Q: Arginine recurs all over this site on an RNA polymerase sigma factor from Gammaproteobacteria. These are the sequences.

Target: MADAPWPAALDEFLASVEIRALRIAELSTQQRDDALDLVQDAMLRFTRRYAARPPDEWTPLFWRVLQNRIHDWRRQRIRTYRLFQRTTPADGESGRGQTAAIDQIEAPQAHGAEFFQRAEAMRHLEAALRDLPRRQREAFELRVWEGLDVAGTAKAMGCSAGSVKTHLSRALHVLRQRLQGVWP

Starting binder, a 90-residue minibinder: MKEKVRDKIDALIEAVESLPEEDGELTEEEQAALDYLTDLFEEGDFEEIEKLIPDGKKYTKEELKELVRKIFDAYEEYEDEIDKKIFGGE

A model of the two together, with the target as the first chain:
């Protein structure tokens, strides 16, 4: 490995996926702090394992790492389920404040009606994605949001190209019905 | 009941994650089956989990693979039910 400028290219790559990785992790965890930890862990693991690979291979490898972290996180919650039993929310300030802010969606200061329509459509999309079976949600996120081709998506999901197509077709069917009249 | 179901799922997860004889990853079917069990647990559908995972049984490798396939088939049926519910109530 010569003096390739991989630190700069790697930083650019990680920055380019950061916000989308956080969105995907939040959809799965529904807890922002956990999602932040998962994305950070995924970035560190990706860097250790794949930074020396050609950069054009990085995207599906990063999403594979992130999804494996999310899957492991979900399985670990089973062991700690009793510890997550509802205690009374701490006055509800942080939880209720975040919920209230989410419910209110900060009122935009520009282009009112058009911005509200896009914000409402995004809320409906996110709710519909949370209700999908996990593989269908993953196929949609990688194919549509991340723009991976079928082969890259299959690599990221650890499944066949045929499975990707099936999961995406089912996801689009559900989303079309759920978003009828809301999405252009 | 939650602790009993949690212990069953946790034991099954550990057994399935031990199936790869090398540093291989879980197969698509194995991952989907474990994800489905996790989804059922988070939704509180403990009766379905009890139906899928027999009590007090230790598994040979062949029995474990057959169980994974059974759970994966149940997941695929669940996906088909959602499709029918959304698109026509079939």
């Amino acid at each position: 490995m010569a003096d390739a400028p991989w630190p700069a290219a790697l930083d650019e790559f990680l920055a380019s996926v950061e916000i989308r990785a956080l969105r995907i992790a939040e959809l799965s965890t529904q807890q922002r702090d956990d999602a932040l930890d998962l994305v950070q862990d995924a970035m560190l693991r990706f860097t250790r394992r794949y930074a020396a690979r050609p950069p054009d291979e990085w995207t599906p490898l990063f999403w594979r790492v992130l999804q494996n972290r999310i899957h492991d996180w979900r399985r670990q919650r089973i062991r700690t389920y009793r510890l997550f039993q509802r205690t009374t929310p701490a006055d509800g300030e942080s939880g209720r404040g975040q919920t209230a802010a989410i419910d209110q969606i900060e009122a935009p200061q520009a282009h009112g009606a058009e911005f509200f329509q896009r914000a409402e459509a995004m809320r409906h999309l996110e709710a519909a994605l949370r209700d999908l079976p996990r593989r269908q949600r993953e196929a949609f996120e990688l194919r549509v949001w991340e723009g991976l081709d079928v082969a890259g998506t299959a690599k990221a999901m650890g499944c066949s190209a045929g499975s990707v197509k099936t999961h995406l077709s089912r996801a689009l069917h559900v989303l079309r019905q759920r978003l009828q009249g809301v999405w252009p | 009941m939650k602790e009993k179901v949690r212990d069953k799922i946790d034991a099954l997860i550990e057994a399935v994650e031990s199936l790869p004889e090398e540093d291989g990853e879980l197969t698509e079917e194995e991952q989907a089956a474990l994800d489905y069990l996790t989804d059922l647990f988070e939704e509180g559908d403990f009766e379905e989990i009890e139906k899928l995972i027999p009590d007090g049984k230790k598994y040979t490798k062949e029995e474990l693979k057959e169980l994974v396939r059974k759970i994966f088939d149940a997941y695929e049926e669940y996906e088909d039910e959602i499709d029918k519910k959304i698109f026509g109530g079939e």

How is a change to the binder judged?

A: Each candidate is built on the incumbent, the best design so far, and compared with it. All structures and outcomes come from computation, not from experiment.

Q: Binder Arg6, in helix 1, rests on target Ile78, and Glu25, in a loop, grazes target Asn68. Any binding benefit from R6Q with E25R?

A: None. The pair is a predicted liability, with no reliable pose. An arginine at 25 may be repelled by this positive surface.

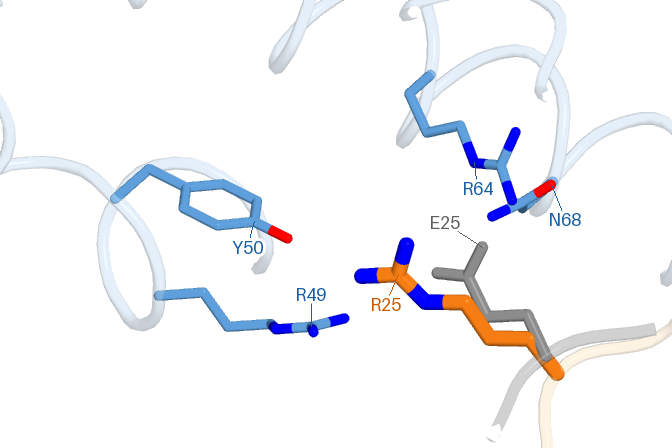
E25R overlaid on the earlier pose near target Arg49, Arg64 and Asn68, with the old side chain gray, the new orange and the target blue. Here and below, any dashes link polar atoms that lie close in one sampled model; the text follows the consensus of the predictions, so the two can differ.

Q: Binder Asp35, in helix 2, lies against target His71 and Arg134, and Phe87, in helix 4, against target His173. Is D35T with F87E deleterious?

A: No, it is predicted to be highly advantageous, and becomes the incumbent. Thr35 packs on His71 and hydrogen-bonds to target Arg75, while Glu87 has no lasting contact. The binder shifts, pairing its Glu25 with target Arg45 and setting its Gln31 against Asn68. That new seating may explain the gain, though neither change can take sole credit.

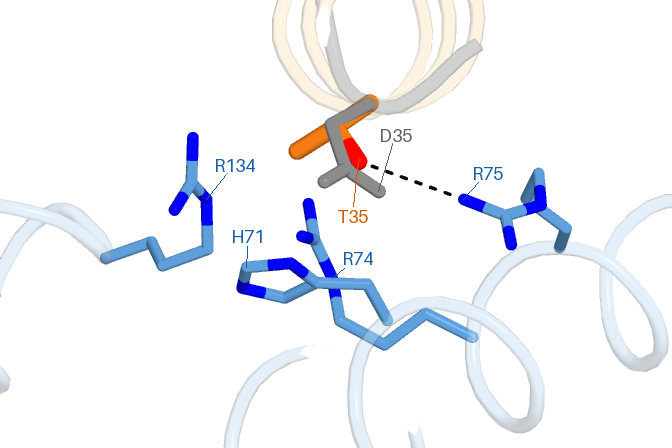
D35T by target His71, Arg75 and Arg134, with the old binder overlaid on the new pose.

Q: Binder Glu14 pairs with target Arg79, Asp39 with target Arg74 and Arg134, and Glu79 with target Arg135, also bonding to Ser163. Binder Ile82 rests on target Thr166. Do E14K, D39G, E79Q and I82V sacrifice binding strength?

A: Yes, predicted strength falls sharply, and no dependable pose emerges. Stripping several acids from an interface with arginines is the likely cause.

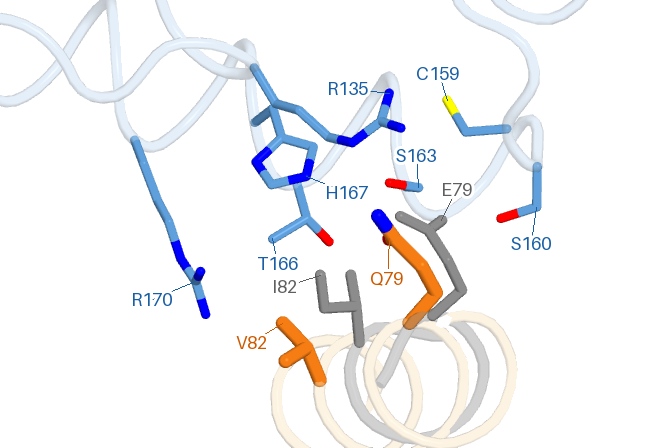
E79Q and I82V overlaid on the earlier pose near target Arg135, Ser163 and Thr166.

Q: Binder Gln31 packs on target Asn68 and hydrogen-bonds to Arg75, while Thr35 meets target His71 and Arg75. Do Q31L and T35D make a weaker binder?

A: Yes, much weaker by prediction, with an uncertain pose. Leucine cannot make glutamine's hydrogen bond, and aspartate may undo the new seating.

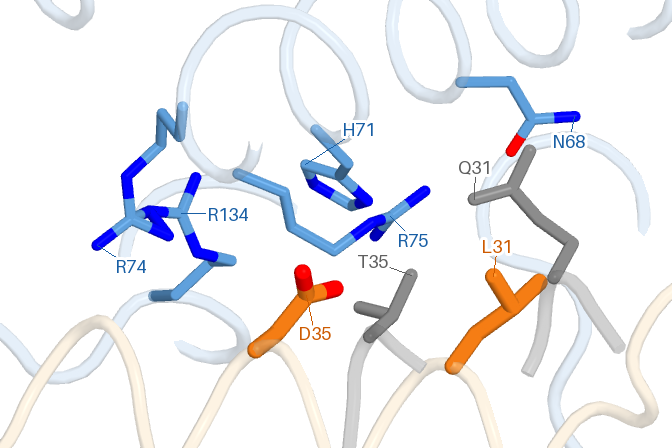
Q31L and T35D near target Asn68, His71 and Arg75.

Q: Binder Tyr78 brushes target His167, and Ile82 rests on target Thr166. Assume Y78F and I82T are introduced. Is binding predicted to drop?

A: No, it is predicted to stay about level, so the incumbent stands. Phe78 has no steady partner and Thr82 only skims target Arg170. Neighboring binder residues pick up contacts, including a hydrogen bond from Glu79 to His167, which may compensate.

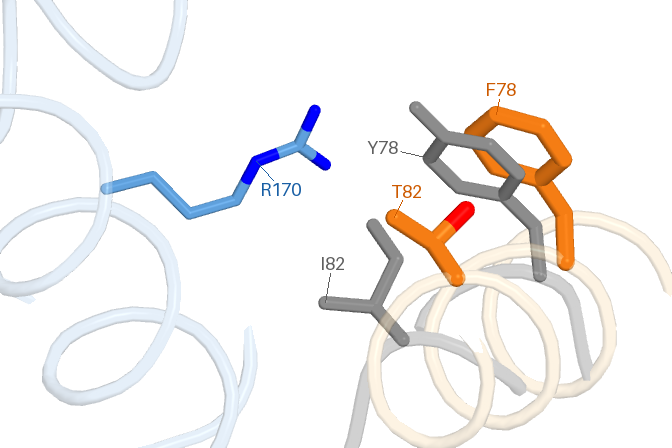
I82T and Y78F near target Arg170, with the old binder overlaid on the new pose.

Q: Binder Arg6 bonds to the backbone of target Ile78, Asp39 pairs with target Arg74 and Arg134, Tyr78 brushes target His167, and Ile86 rests on target Thr166. Any benefit from R6M, D39F, Y78N and I86T?

A: None. They are a severe predicted liability, with no trustworthy pose. A bulky ring replacing the acid between two arginines is one plausible culprit.

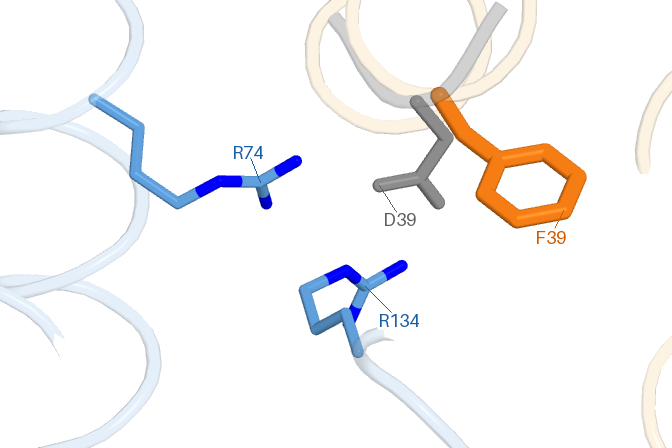
D39F overlaid on the earlier pose beside target Arg74 and Arg134.

Q: Binder Asp10 forms a salt bridge with target Arg79, and Ile82 rests on target Thr166. Is D10L with I82Y deleterious?

A: No, it is predicted to be advantageous, and this is the new incumbent. Leu10 packs on target Ile78 and Arg79. Tyr82 lies against target Thr166 and His167 and hydrogen-bonds to Gln136, and binder Asp39 gains a salt bridge to Arg135. Fuller packing and tyrosine's long polar reach may together outweigh Asp10's lost charge.

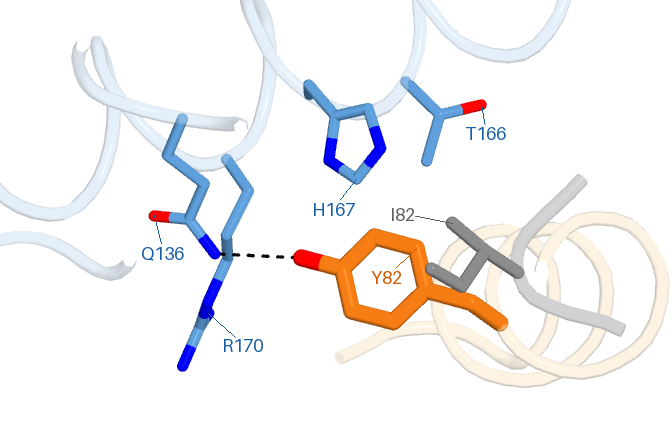
I82Y among target Gln136, Thr166 and His167, with the old binder overlaid on the new pose.

Q: Binder Asp45 and Asp73 have no steady target contact. Asp83 hydrogen-bonds to target Ser163 and Thr166, and Ile86 packs on target Thr166 and Arg170. Do D45N, D73E, D83V and I86V sacrifice strength?

A: No, predicted strength improves, and all four carry forward. Asn45 and Glu73 stay clear of the target, Val83 touches it lightly, and Val86 keeps isoleucine's partners. Binder Tyr75 regains a hydrogen bond to target Arg135, but the contacts hardly explain the gain.

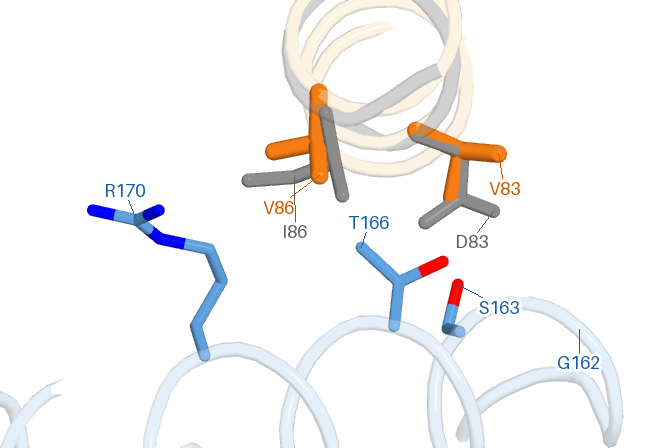
D83V and I86V beside target Gly162, Ser163, Thr166 and Arg170.

Q: Binder Thr35 packs on target His71, and Gly89, near the chain's end, has no steady partner. Do T35D and G89E make a weaker binder?

A: Yes, far weaker in the model. Glu89 stays unengaged. Asp35 pairs with target Arg75, but the binder shifts, breaking the salt bridges from its Glu25 to Arg45 and its Glu28 to Arg64. The new bridge seems to cost more than it brings.

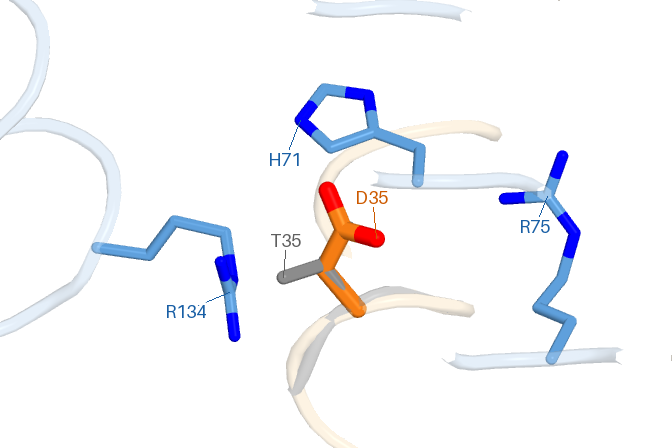
T35D by target His71, Arg75 and Arg134, with the old binder overlaid on the new pose.

Q: In helix 2, binder Ala32 grazes target Gly158, and Glu43 has no regular contact. Assume A32S and E43R are introduced. Is binding predicted to drop?

A: Yes, it is predicted to drop. Ser32 skims target Arg135, and Arg43 skims target Arg130 through Leu132. The pose moves, trading away the Arg45 salt bridge and the Asn68 hydrogen bond for other contacts. Added positive charge may be responsible.

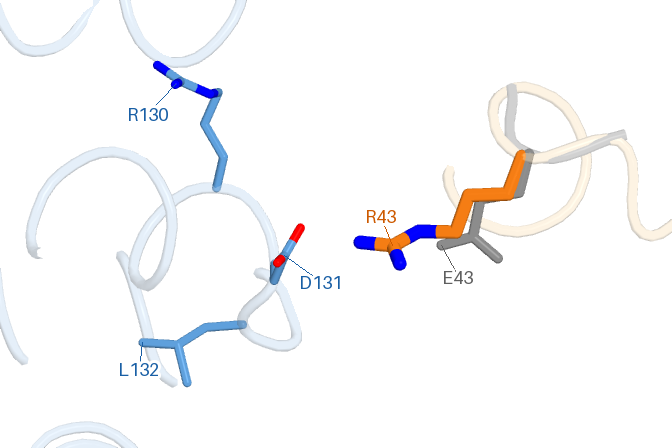
E43R near target Arg130, Asp131 and Leu132, with the old binder overlaid on the new pose.

Q: Binder Leu10 packs on target Ile78 and Arg79, while Glu25 pairs with target Arg45 and leans on Arg49. Any benefit from L10F with E25M?

A: None. They are a large predicted liability. Phe10 keeps only Arg79, and Met25 only Arg49. Losing either the nonpolar fit on Ile78 or the salt bridge could account for it.

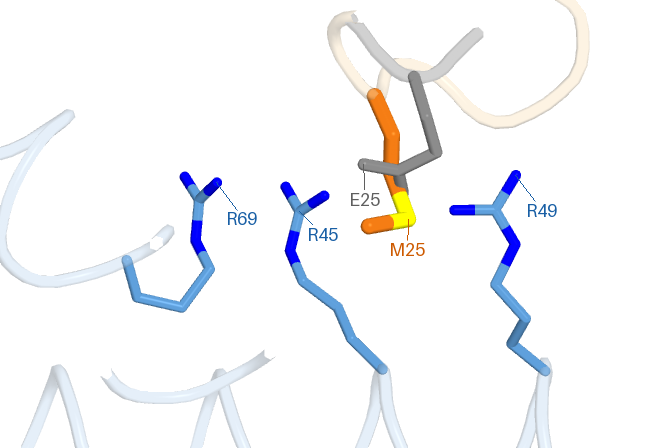
E25M near target Arg45, Arg49 and Arg69.

Q: Binder Ile13 packs on target Arg75, and Thr35 on target His71. Is I13E with T35D deleterious?

A: Yes, strongly so by prediction. Glu13 pairs with target Arg79 and Asp35 with Arg75, yet binder Gln31 loses its hydrogen bonds to Asn68 and Arg75. Here Arg75 appears better served by packing and a neutral polar partner than by another acid.

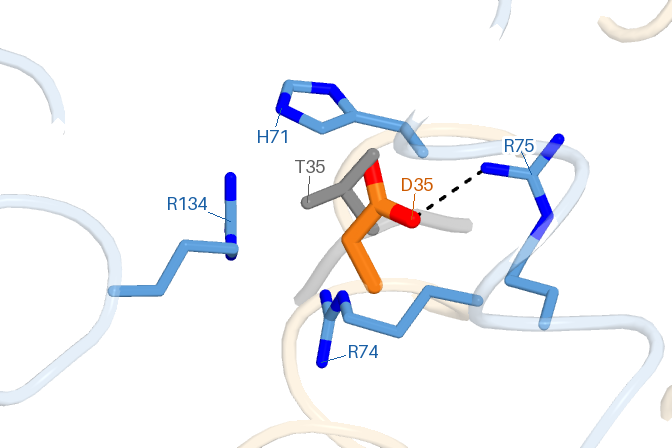
T35D among target His71, Arg74, Arg75 and Arg134.

Q: Neither binder Asp7 nor Glu76 holds a steady target contact. Do D7E and E76M sacrifice strength?

A: No, predicted strength is roughly preserved, and the incumbent stays. Glu7 remains free and Met76 merely brushes target Ser160, so both positions look peripheral.

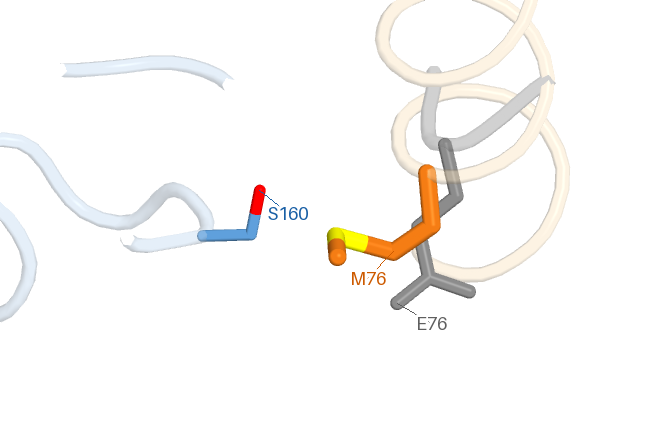
E76M beside target Ser160.

Q: Binder Glu42 pairs with target Arg74. Glu79 pairs with target Arg135 and hydrogen-bonds to Ser163 and His167. Do E42K and E79I make a weaker binder?

A: Yes, it is expected to be much weaker, and its pose is unreliable. Lysine would put like charge by Arg74, and isoleucine can make none of glutamate's polar bonds.

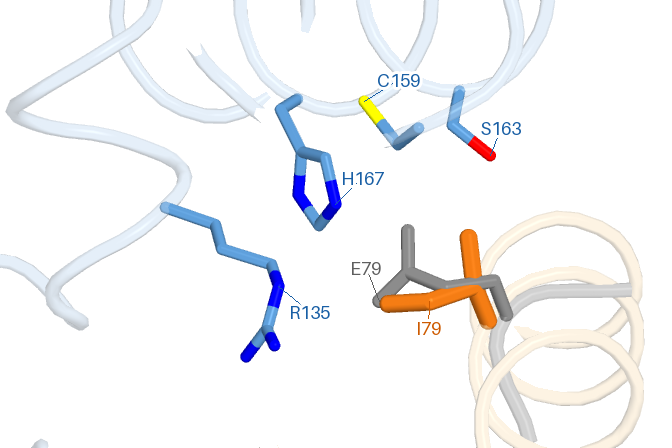
E79I overlaid on the earlier pose near target Arg135, Ser163 and His167.

Q: Binder Gln31 hydrogen-bonds to target Asn68 and Arg75. Tyr82 bonds to target Gln136 and packs on Thr166 and His167. Assume Q31K and Y82I are introduced. Is binding predicted to drop?

A: Yes, steeply, and the model finds no convincing pose. Isoleucine at 82 is tolerated in earlier incumbents, so lysine beside Arg75 is the likelier problem, though losing the Gln136 bond may contribute.

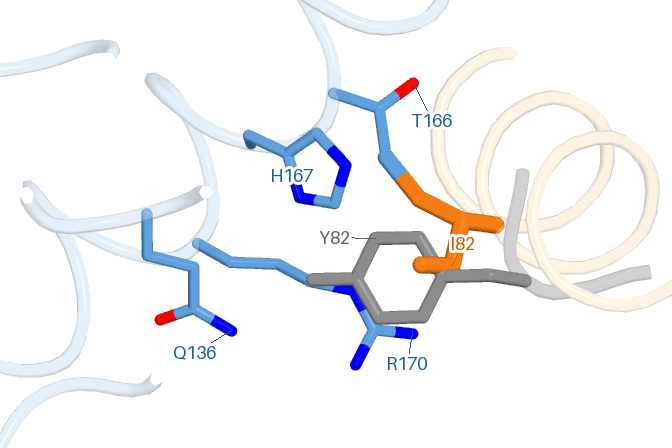
Y82I near target Gln136, Thr166 and His167.

Q: Binder Glu79 engages target Arg135, Ser163 and His167, while Val83 lightly touches target Gly162, Ser163 and Thr166. Any benefit from E79L with V83A?

A: None. The predicted penalty is heavy and the pose unresolved. Since valine contributes little contact, the missing carboxylate is the main suspect.

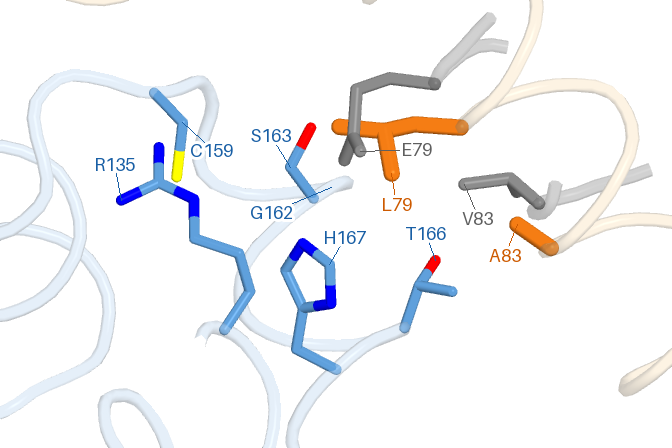
E79L and V83A near target Arg135, Ser163, Thr166 and His167.

Q: Binder Tyr75 packs on target Arg135 and hydrogen-bonds to it and to the Gly158 backbone. Glu79 pairs with the same arginine. Is Y75F with E79K deleterious?

A: Yes, it is predicted to be very deleterious, with no credible pose. Phenylalanine lacks the bonding hydroxyl and lysine reverses the charge, probably depriving Arg135 of both polar partners.

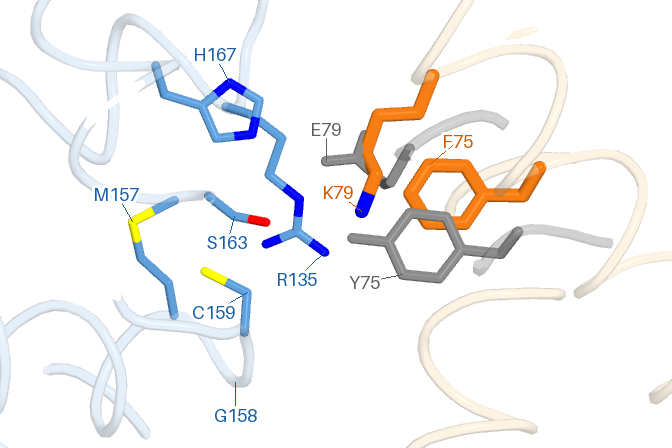
E79K and Y75F near target Arg135, Gly158, Ser163 and His167.

Q: In the present incumbent, binder Gln31 bonds to target Asn68 and Arg75, and Thr35 packs on target His71. Do Q31L and T35D sacrifice strength in this setting?

A: Yes, much predicted strength is sacrificed. Leu31 makes only glancing contacts. Asp35 bonds to His71 and pairs with target Arg74, Arg75 and Arg135, but the binder shifts and loses its salt bridges to Arg45 and Arg64. The acid may draw helix 2 away from a better overall fit.

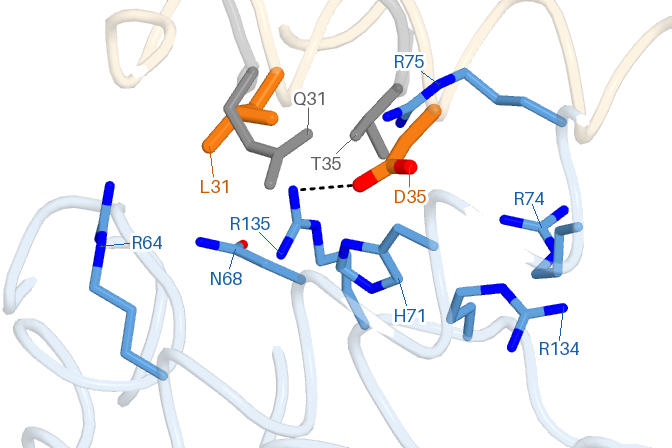
Q31L and T35D among target Asn68, His71, Arg74, Arg75 and Arg135.

Q: Which design comes out best?

A: The one carrying D10L, D35T, D45N, D73E, I82Y, D83V, I86V and F87E. Its interface is modelled with confidence, and it is predicted to bind far better than the start.

Final binder: MKEKVRDKILALIEAVESLPEEDGELTEEEQAALTYLTDLFEEGNFEEIEKLIPDGKKYTKEELKELVRKIFEAYEEYEDEYVKKVEGGE

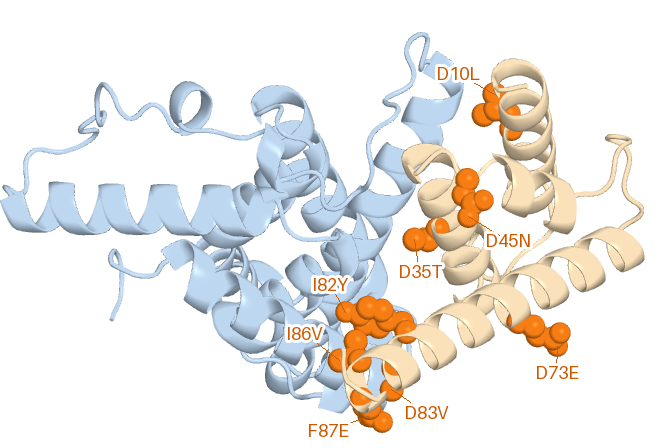
The final complex, with the target pale blue, the binder pale orange and side chains that differ from the start as orange spheres.

Q: What does this target want from a binder?

A: The predictions favor well-placed acids: binder Glu25 and Glu28 facing target Arg45 and Arg64, Asp39 and Glu42 facing Arg74, and Glu79 facing Arg135. Between them, they favor neutral polar Gln31 and Thr35 by target Asn68 and His71, and aliphatic Leu10 and Ile13 on target Ile78 and Arg75. In binder helix 4, Tyr75 and Tyr82 combine packing with hydrogen bonds to target Arg135 and Gln136.

They disfavor added positive charge at the interface, replacing Gln31 or Glu79, and aspartate at 35, whose new salt bridges come with losses elsewhere. Because every candidate combines changes, each single-position preference remains an inference.